Scientist: The target is a DUF3786 domain-containing protein from Methanomicrobia.

Target sequence: MATLTHGGEYACAFELKLLDWERYSHDEDTDIKTVPLGEAYTLWVKYRMELRVGDGILYKSAKETTLVLEDIKRLIEELQQLADGSKDEVAFDPIEPDFGLVIRRLSKSSLIFDVDVWIDFPNQVSCFYGGYGPGLYFWVDASDIERFASQLGAELHAIFYGMKREEI

Starting nanobody, numbered sequentially: EVQLVESGGGLVQPGGSLRLSCTTSTSNFENYNFGWYRQAPGKQRELVASIANFDYAAYADSMKGRFTISRDNARNTVFLEMNNLTTEDTAVYYCNADEFRRGGYGPEYWGQGTQVTVSS

Here is the predicted structure of the unmutated complex.
């Protein structure tokens, strides 16, 4: 479980659980089985997500959904760059997103970052929440971001453990 | 235009304490995020502490445990409480303000600074 949170009794939290991987299967493309394993768009990662305020659940995935592996790898890299100060913003822009995420240094030189995370309907639910989806806006510091990136990396490693080297 | 005025600097012995104040001219204080910076002679300006709304504060690693940043929205004032001071804390301390904006950065404002000297 990867958790982005500022901590405390009524802390806002964004959680991602990376579950497993699957090979991309194109609608009409029977050649997909011949695409080399590990090309950027051939692997998808199954995940669930949750938005919380303290013990309260604002949103929890009803079903698994997917992200392209390269988008998650890019997210992890950019989060590390944000935490070490080489970037000032991460705007998560994956292929076919089910949520939005922007993490930004609160001002050009601040030690504080804001987190803007929201559900990108209708991809997540069988109904529509009128006007806009649930979201959270909260603050974190660099150590919170680094921990989140490290946890995501650990989950990816666990998913791909035992994968043959020559296939990557 | 936002004006920032620092005060509370001065001469203090090692191990002593000081509280710096930064008073602002804005009628919209709560829409600003603040920071304290310092610049020692011959060194680059460094960030000491940051504070956002709801008193969320963050500190540079070297300052943790000794310095506390706080804000008083009713008095349009930001504070830096400095404890257990050493000669290495001798510097000009600057208050900084940034207007909060979603999706971008607002204008940034600086005070003129207040001198802190730690000497026996």
């Amino acid at each position: 479980m990867a958790t982005l949170t500022h901590g405390g009794e009524y802390a806002c939290a964004f959680e991602l659980k990376l579950l497993d991987w699957e090979r991309y299967s194109h609608d009409e493309d029977t050649d997909i089985k011949t695409v080399p394993l590990g090309e950027a768009y051939t692997l998808w990662v199954k995940y669930r997500m949750e938005l919380r305020v303290g013990d309260g659940i604002l949103y929890k995935s009803a079903k698994e959904t997917t992200l392209v592996l390269e988008d998650i790898k890019r997210l992890i890299e950019e989060l590390q760059q944000l935490a070490d100060g080489s970037k000032d913003e991460v705007a998560f822009d994956p292929i076919e997103p089910d949520f939005g995420l922007v993490i930004r240094r609160l001002s050009k030189s601040s030690l504080i970052f804001d987190v803007d995370v929201w559900i990108d309907f209708p991809n997540q639910v069988s109904c529509f929440y009128g006007g806009y989806g649930p979201g959270l806006y909260f603050w974190v510091d660099a150590s919170d971001i680094e921990r989140f990136a490290s946890q995501l990396g650990a989950e990816l490693h666990a998913i791909f453990y035992g994968m043959k080297r020559e296939e990557i | 235009e936002v004006q920032l005025v620092e005060s509370g600097g001065g001469l203090v012995q090692p191990g002593g304490s000081l509280r710096l104040s930064c008073t602002t001219s804005t009628s919209n204080f709560e829409n600003y995020n603040f920071g304290w910076y310092r610049q020692a002679p011959g060194k680059q300006r460094e960030l000491v502490a940051s504070i956002a709304n709801f008193d969320y504060a963050a500190y540079a690693d070297s300052m943790k445990g000794r310095f506390t940043i706080s804000r008083d929205n009713a008095r349009n004032t930001v504070f830096l409480e400095m404890n257990n001071l050493t000669t290495e804390d001798t510097a000009v301390y600057y208050c900084n303000a940034d207007e909060f904006r979603r999706g971008g950065y607002g204008p940034e404002y600086w005070g003129q600074g207040t001198q802190v000297t730690v000497s026996s």

Colleague: All structures and effects on binding here are a model's predictions, not measurements.

Scientist: What is the binding outcome of N33T/S50L/G104R in the nanobody?

Colleague: Greatly impaired binding is predicted. In the parent sequence, S50 in CDR2 hydrogen-bonds to the backbone of target L111, N33 in CDR1 rests against target L106, and the backbone of G104 in CDR3 bonds to target R104. The variant has no reliable pose. Leucine may crowd the serine's site, and the new arginine may repel the target's.

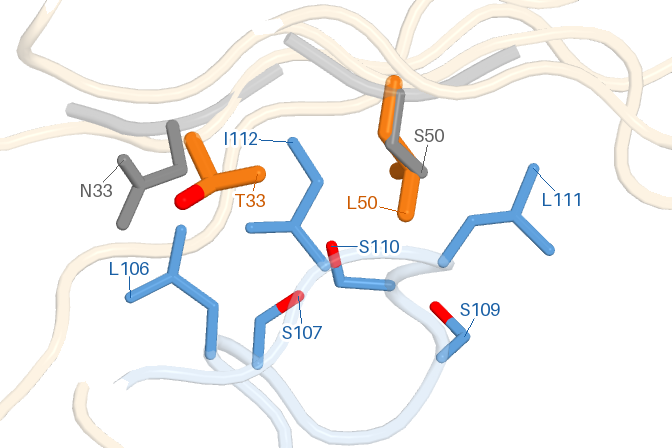
S50L and N33T overlaid on the parent's pose near target L106, L111 and I112, with old side chains gray, new ones orange and target residues blue. Throughout, dashed lines are the polar contacts of just the one model drawn; the text counts only contacts that most of the models share.

Scientist: Is the A52G/Y105W version a better binder than the parent sequence?

Colleague: No, it's predicted to be far poorer. Y105 in CDR3 lies along target R104, L106, S107 and K108 and bonds to the backbone of target R105. The variant cannot be placed with confidence. Tryptophan may fit that loop badly, or glycine may loosen CDR2, where A52 only grazes the target.

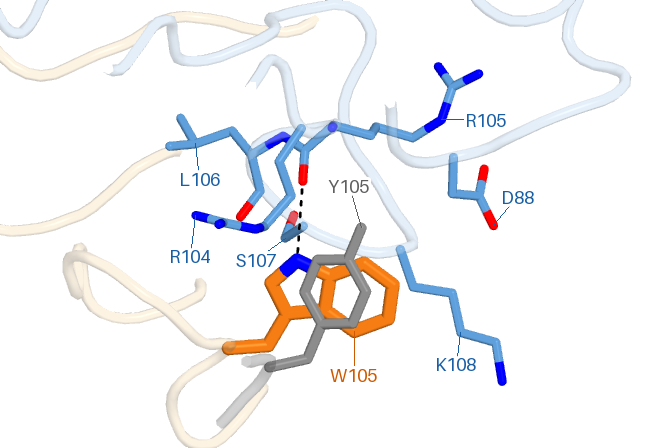
Y105W beside target residues R104 to K108.

Scientist: Will N28T/N53S/F100S let the binder engage the target more strongly?

Colleague: No, less strongly in the model. Position 28 has no lasting contact either way, but S53 nearly loses N53's contact with target W139. S100 trades phenylalanine's packing against target L106 and Y137 for a bond to the L106 backbone, and binder R102 also leaves Y137. Reduced aromatic contact may be the cost.

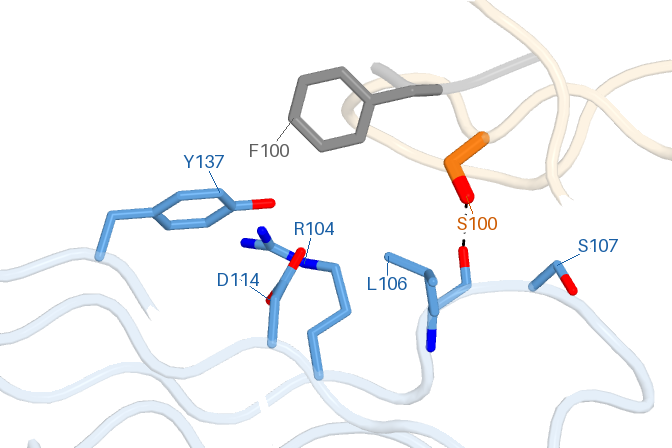
F100S near target L106 and Y137.

Scientist: How does I51Y/N53L/A57P affect binding?

Colleague: It is predicted to impair binding severely, leaving no dependable pose. Of these CDR2 residues, only N53 makes substantial contact, with target W139. A bulky tyrosine and a rigid proline might distort the loop instead of adding contact.

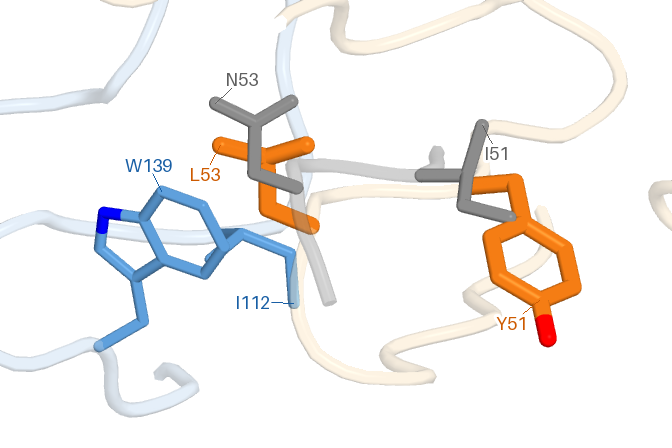
N53L and I51Y near target I112 and W139.

Scientist: Does S50I/F54Y/E108K make a better binder?

Colleague: No, a much poorer one by prediction, with its placement uncertain. Isoleucine lacks S50's hydroxyl for bonding to target L111. Tyrosine adds a hydroxyl where F54 meets target W139, and E108K puts a positive charge near target K108. Any of these could contribute.

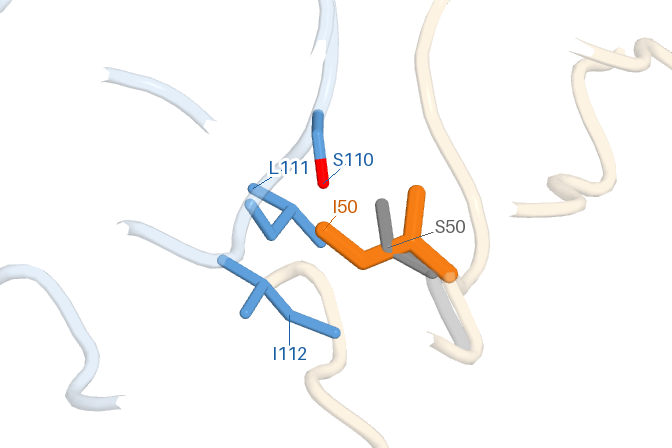
S50I overlaid on the parent's pose beside target S110, L111 and I112.

Scientist: Will N33D/F54S/G104I strengthen engagement?

Colleague: Yes, it's predicted to, and this becomes the parent sequence. D33 still meets target L106, and the smaller S54 still reaches target W139. The backbone bonds from binder positions 101 and 104 to target R104 disappear, as does Y105's contact with L106, so the contacts don't explain the gain. Aspartate might suit the target's nearby basic residues.

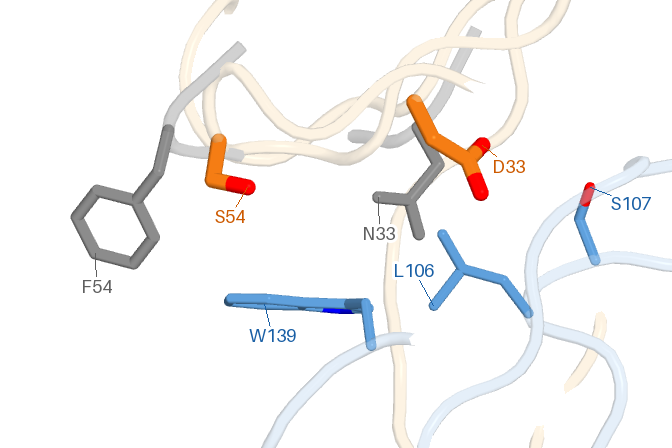
N33D and F54S with target L106, S107 and W139.

Scientist: What is the outcome of Y56S/A58V/R102G?

Colleague: Predicted binding falls sharply, and no trustworthy pose emerges. Y56 in CDR2 nestles among target H6, I112, W139 and V140 and bonds to the D141 backbone, a reach serine cannot match. Glycine removes R102's salt bridge to target D116, while valine adds bulk where A58 meets target L111.

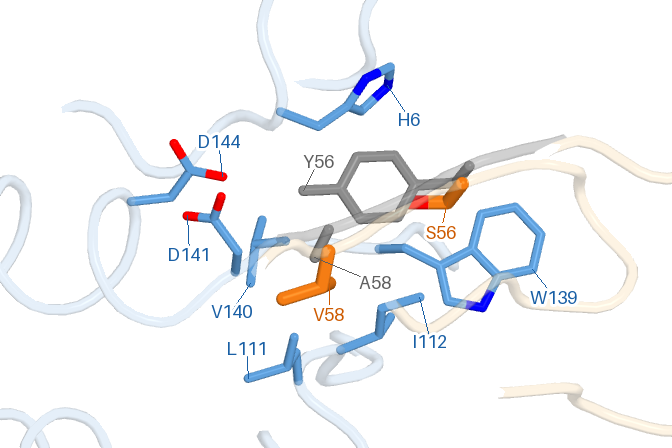
Y56S and A58V overlaid on the parent's pose near target H6, L111, I112 and W139.

Scientist: Is the Y56R/R102L version a better binder?

Colleague: No, it's expected to be far poorer, again without a clear pose. Arginine is long, but probably a poor substitute for a ring in Y56's largely hydrophobic site. Leucine at 102 would relieve a like-charge encounter with target R104, yet it forfeits the D116 salt bridge.

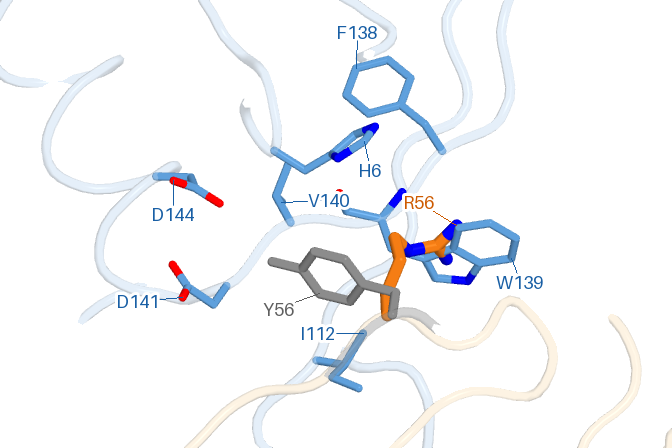
Y56R overlaid on the parent's pose among target H6, I112, W139 and D141.

Scientist: Will D33G/S54W make it engage more strongly?

Colleague: No, far less strongly in the prediction, which settles on no firm arrangement. Glycine removes the side chain touching target L106. Tryptophan may be too large beside target W139, although phenylalanine fits there in the starting design.

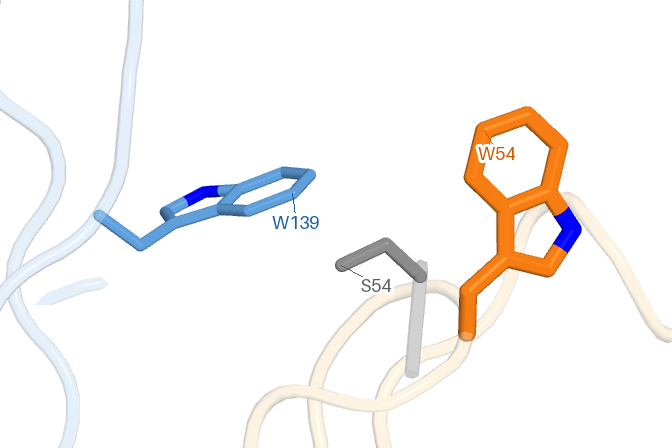
S54W beside target W139.

Scientist: How does S50R/Y56A fare?

Colleague: Its predicted binding is badly impaired, and its pose is unresolved. Alanine strips away the ring that meets target I112 and W139, while arginine brings a long, charged chain to serine's place against target L111. Both probably weaken the same hydrophobic patch.

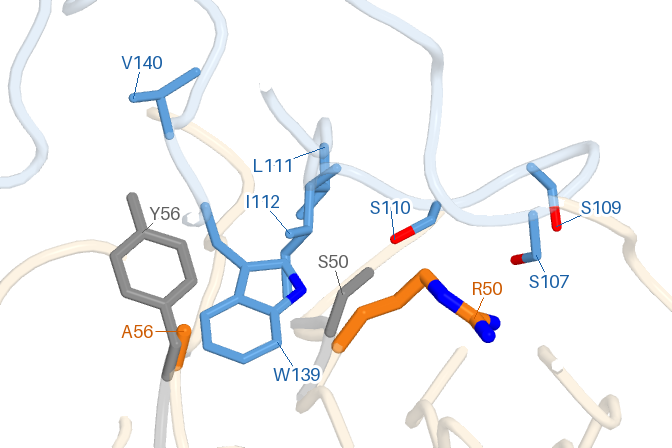
Y56A and S50R overlaid on the parent's pose near target L111, I112 and W139.

Scientist: Is D33Q/S50I an improvement on the parent sequence?

Colleague: No, the model makes it a far poorer binder and cannot position it reliably. Glutamine lengthens and neutralizes the side chain at target L106. Isoleucine again replaces the hydroxyl at target L111, suggesting that hydrophobic neighbors alone don't make a hydrophobic residue suitable.

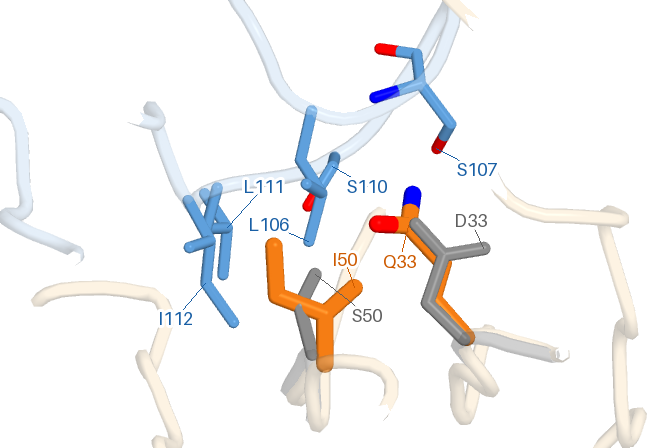
S50I and D33Q overlaid on the parent's pose near target L106, L111 and I112.

Scientist: Will A52N/S54F/D98R give stronger engagement?

Colleague: No, much weaker engagement is predicted, with no credible pose. A52 and S54 both touch target W139, so enlarging them together may crowd it. In CDR3, D98 hydrogen-bonds to target S107, and arginine puts a long, positive side chain by a loop that already carries K108.

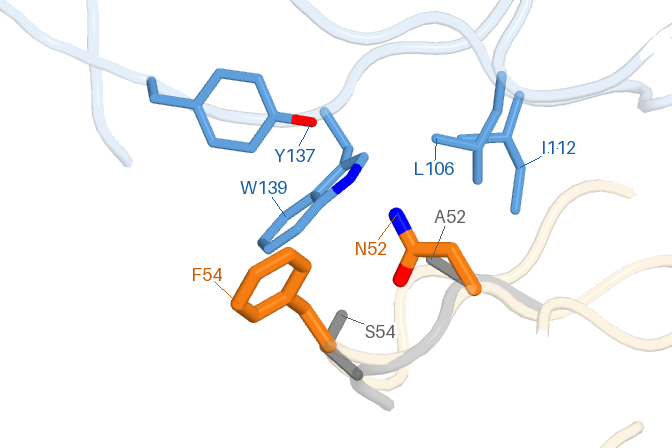
S54F and A52N overlaid on the parent's pose near target I112 and W139.

Scientist: What does D33N/S50N/S54E do to binding?

Colleague: It impairs predicted binding, though a pose survives. N50 keeps the bond to the target L111 backbone and adds one to S110, but gives up packing against L111. N33 and E54 still meet target L106 and W139. Binder D98 and F100 lose packing against that target loop while N53 and Y105 gain contacts, so no single cause stands out.

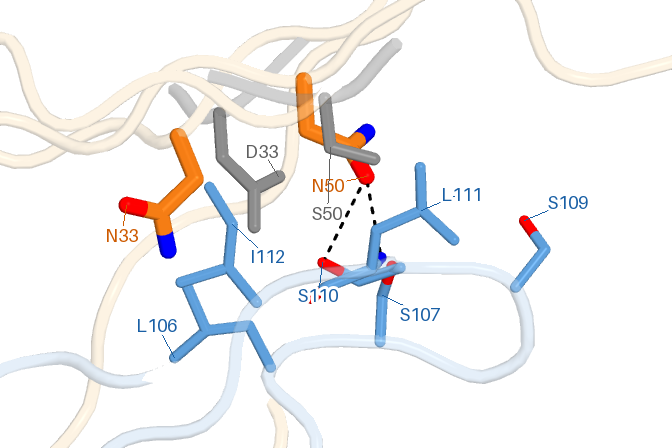
S50N and D33N near target L106, S110, L111 and I112.

Scientist: Is the D98A/F100S version a better binder?

Colleague: Yes, it's the better binder by prediction, and becomes the parent sequence. A98 loses the hydrogen bond to target S107, and S100 leaves target L106 and Y137. However, Y105 gains contact with target D88 and R105, and framework Y37 bonds to the target S109 backbone, although L47 leaves S110. Smaller side chains may let the binder settle differently. F100S also appears in an earlier, poorer variant, so its effect may depend on its partners.

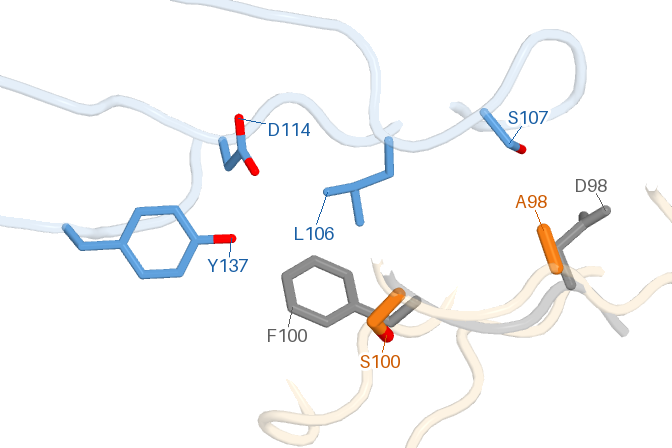
F100S and D98A near target L106, S107 and Y137.

Scientist: Will S50H/Y56V let it engage more strongly?

Colleague: No, far less strongly according to the model, which finds no convincing pose. Valine is hydrophobic but too short to reproduce Y56's bond to target D141. Histidine can hydrogen-bond, but its ring may not fit serine's space at target L111.

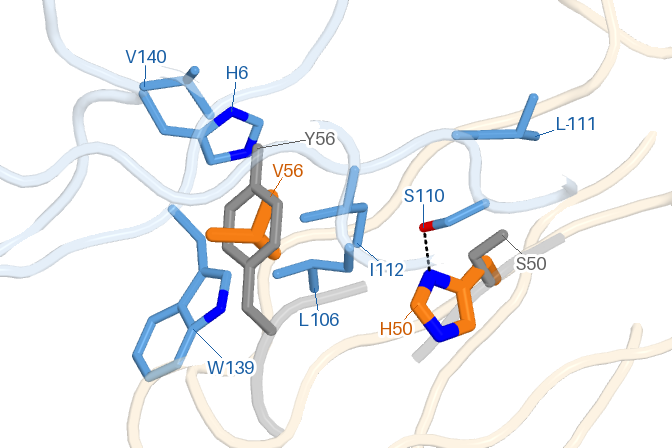
Y56V and S50H near target H6, L111, I112 and W139.

Scientist: What is the outcome of S50G/Y56P/A98V?

Colleague: A large predicted loss of binding, with the pose in doubt. Glycine and proline remove the side chains that bond to the backbone of target L111 and D141, and proline may also bend CDR2. Valine enlarges a residue that only brushes target S107.

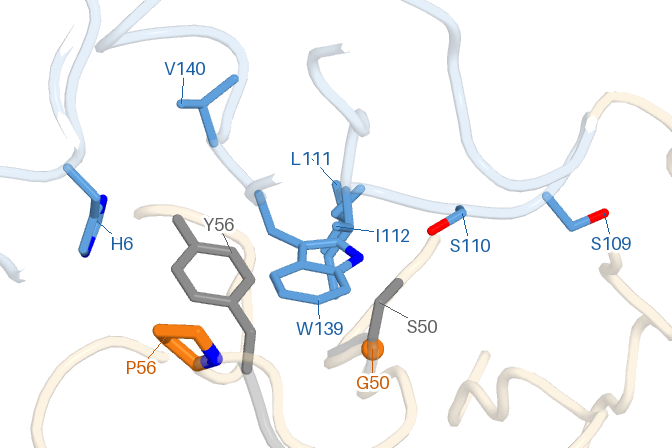
Y56P and S50G overlaid on the parent's pose near target L111, I112 and W139.

Scientist: Does D33N/Y59F/Y105H make a better binder?

Colleague: No, they're predicted to be on par. H105 gives up tyrosine's contacts with target D88, R105, S107 and K108, but keeps L106 and hydrogen-bonds to target R104 and D114. N33 adds a bond to target S107, binder N53 adds one to W139, and position 59 stays peripheral. The gains plausibly offset the losses, and the parent sequence stays.

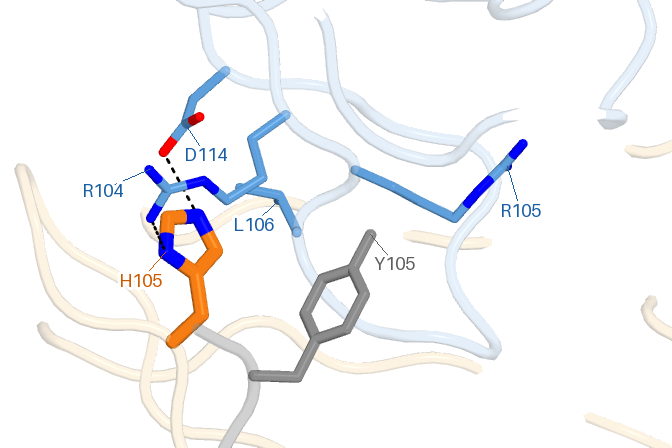
Y105H near target R104, L106 and D114, with the parent overlaid on the variant's pose.

Scientist: Will D33V/S54V/Y59E strengthen engagement?

Colleague: No, weaker engagement is expected. The valines still touch target L106 and W139, and E59 only skims L111. Elsewhere, S100 gains a bond to the L106 backbone, but Y105 loses target D88 and K108, and binder E108 loses its bond to the K108 backbone. That looser CDR3 grip may explain the decline.

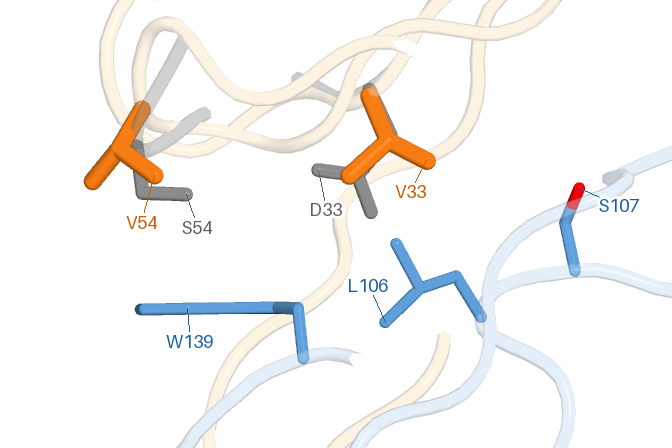
D33V and S54V with target L106, S107 and W139.

Scientist: Which design comes out best overall?

Colleague: The one carrying N33D/F54S/D98A/F100S/G104I. It is predicted to bind far better than the start, with moderate confidence in its interface.

Final sequence: EVQLVESGGGLVQPGGSLRLSCTTSTSNFENYDFGWYRQAPGKQRELVASIANSDYAAYADSMKGRFTISRDNARNTVFLEMNNLTTEDTAVYYCNAAESRRGIYGPEYWGQGTQVTVSS

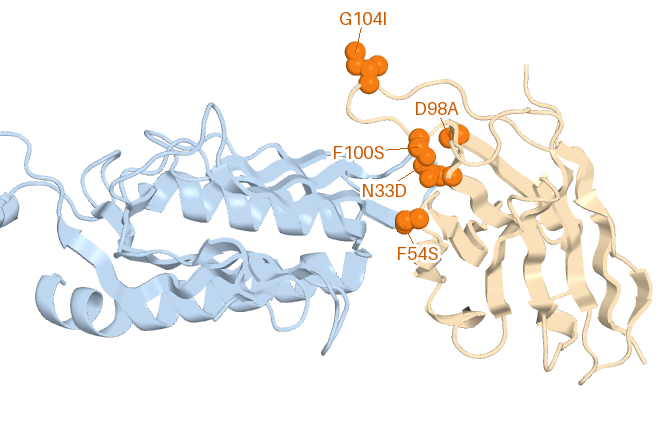
The final complex, with the target pale blue, the binder pale orange and side chains that differ from the start as orange spheres.

Scientist: What does this target want from a binder?

Colleague: The predictions favor tyrosine at binder position 56, lying among target H6, I112 and W139, and serine at 50, small and able to bond to the L111 backbone. They also favor keeping R102, which pairs with target D116. Every variant replacing any of these fares worse, though mutations always come in groups, so individual roles are inferred.

Around the target's loop from L106 to L111, the best design uses binder D33, Y37, L47, Y105 and E108, combining packing with hydrogen bonds. Asparagine at 33 and histidine at 105 appear tolerable together. Small residues at 54, 98 and 100 accompany the predicted gains, even where direct contacts are lost. The predictions argue against bulk at 50, losing the ring at 56, proline in CDR2, and extra positive charge beside the target's basic residues.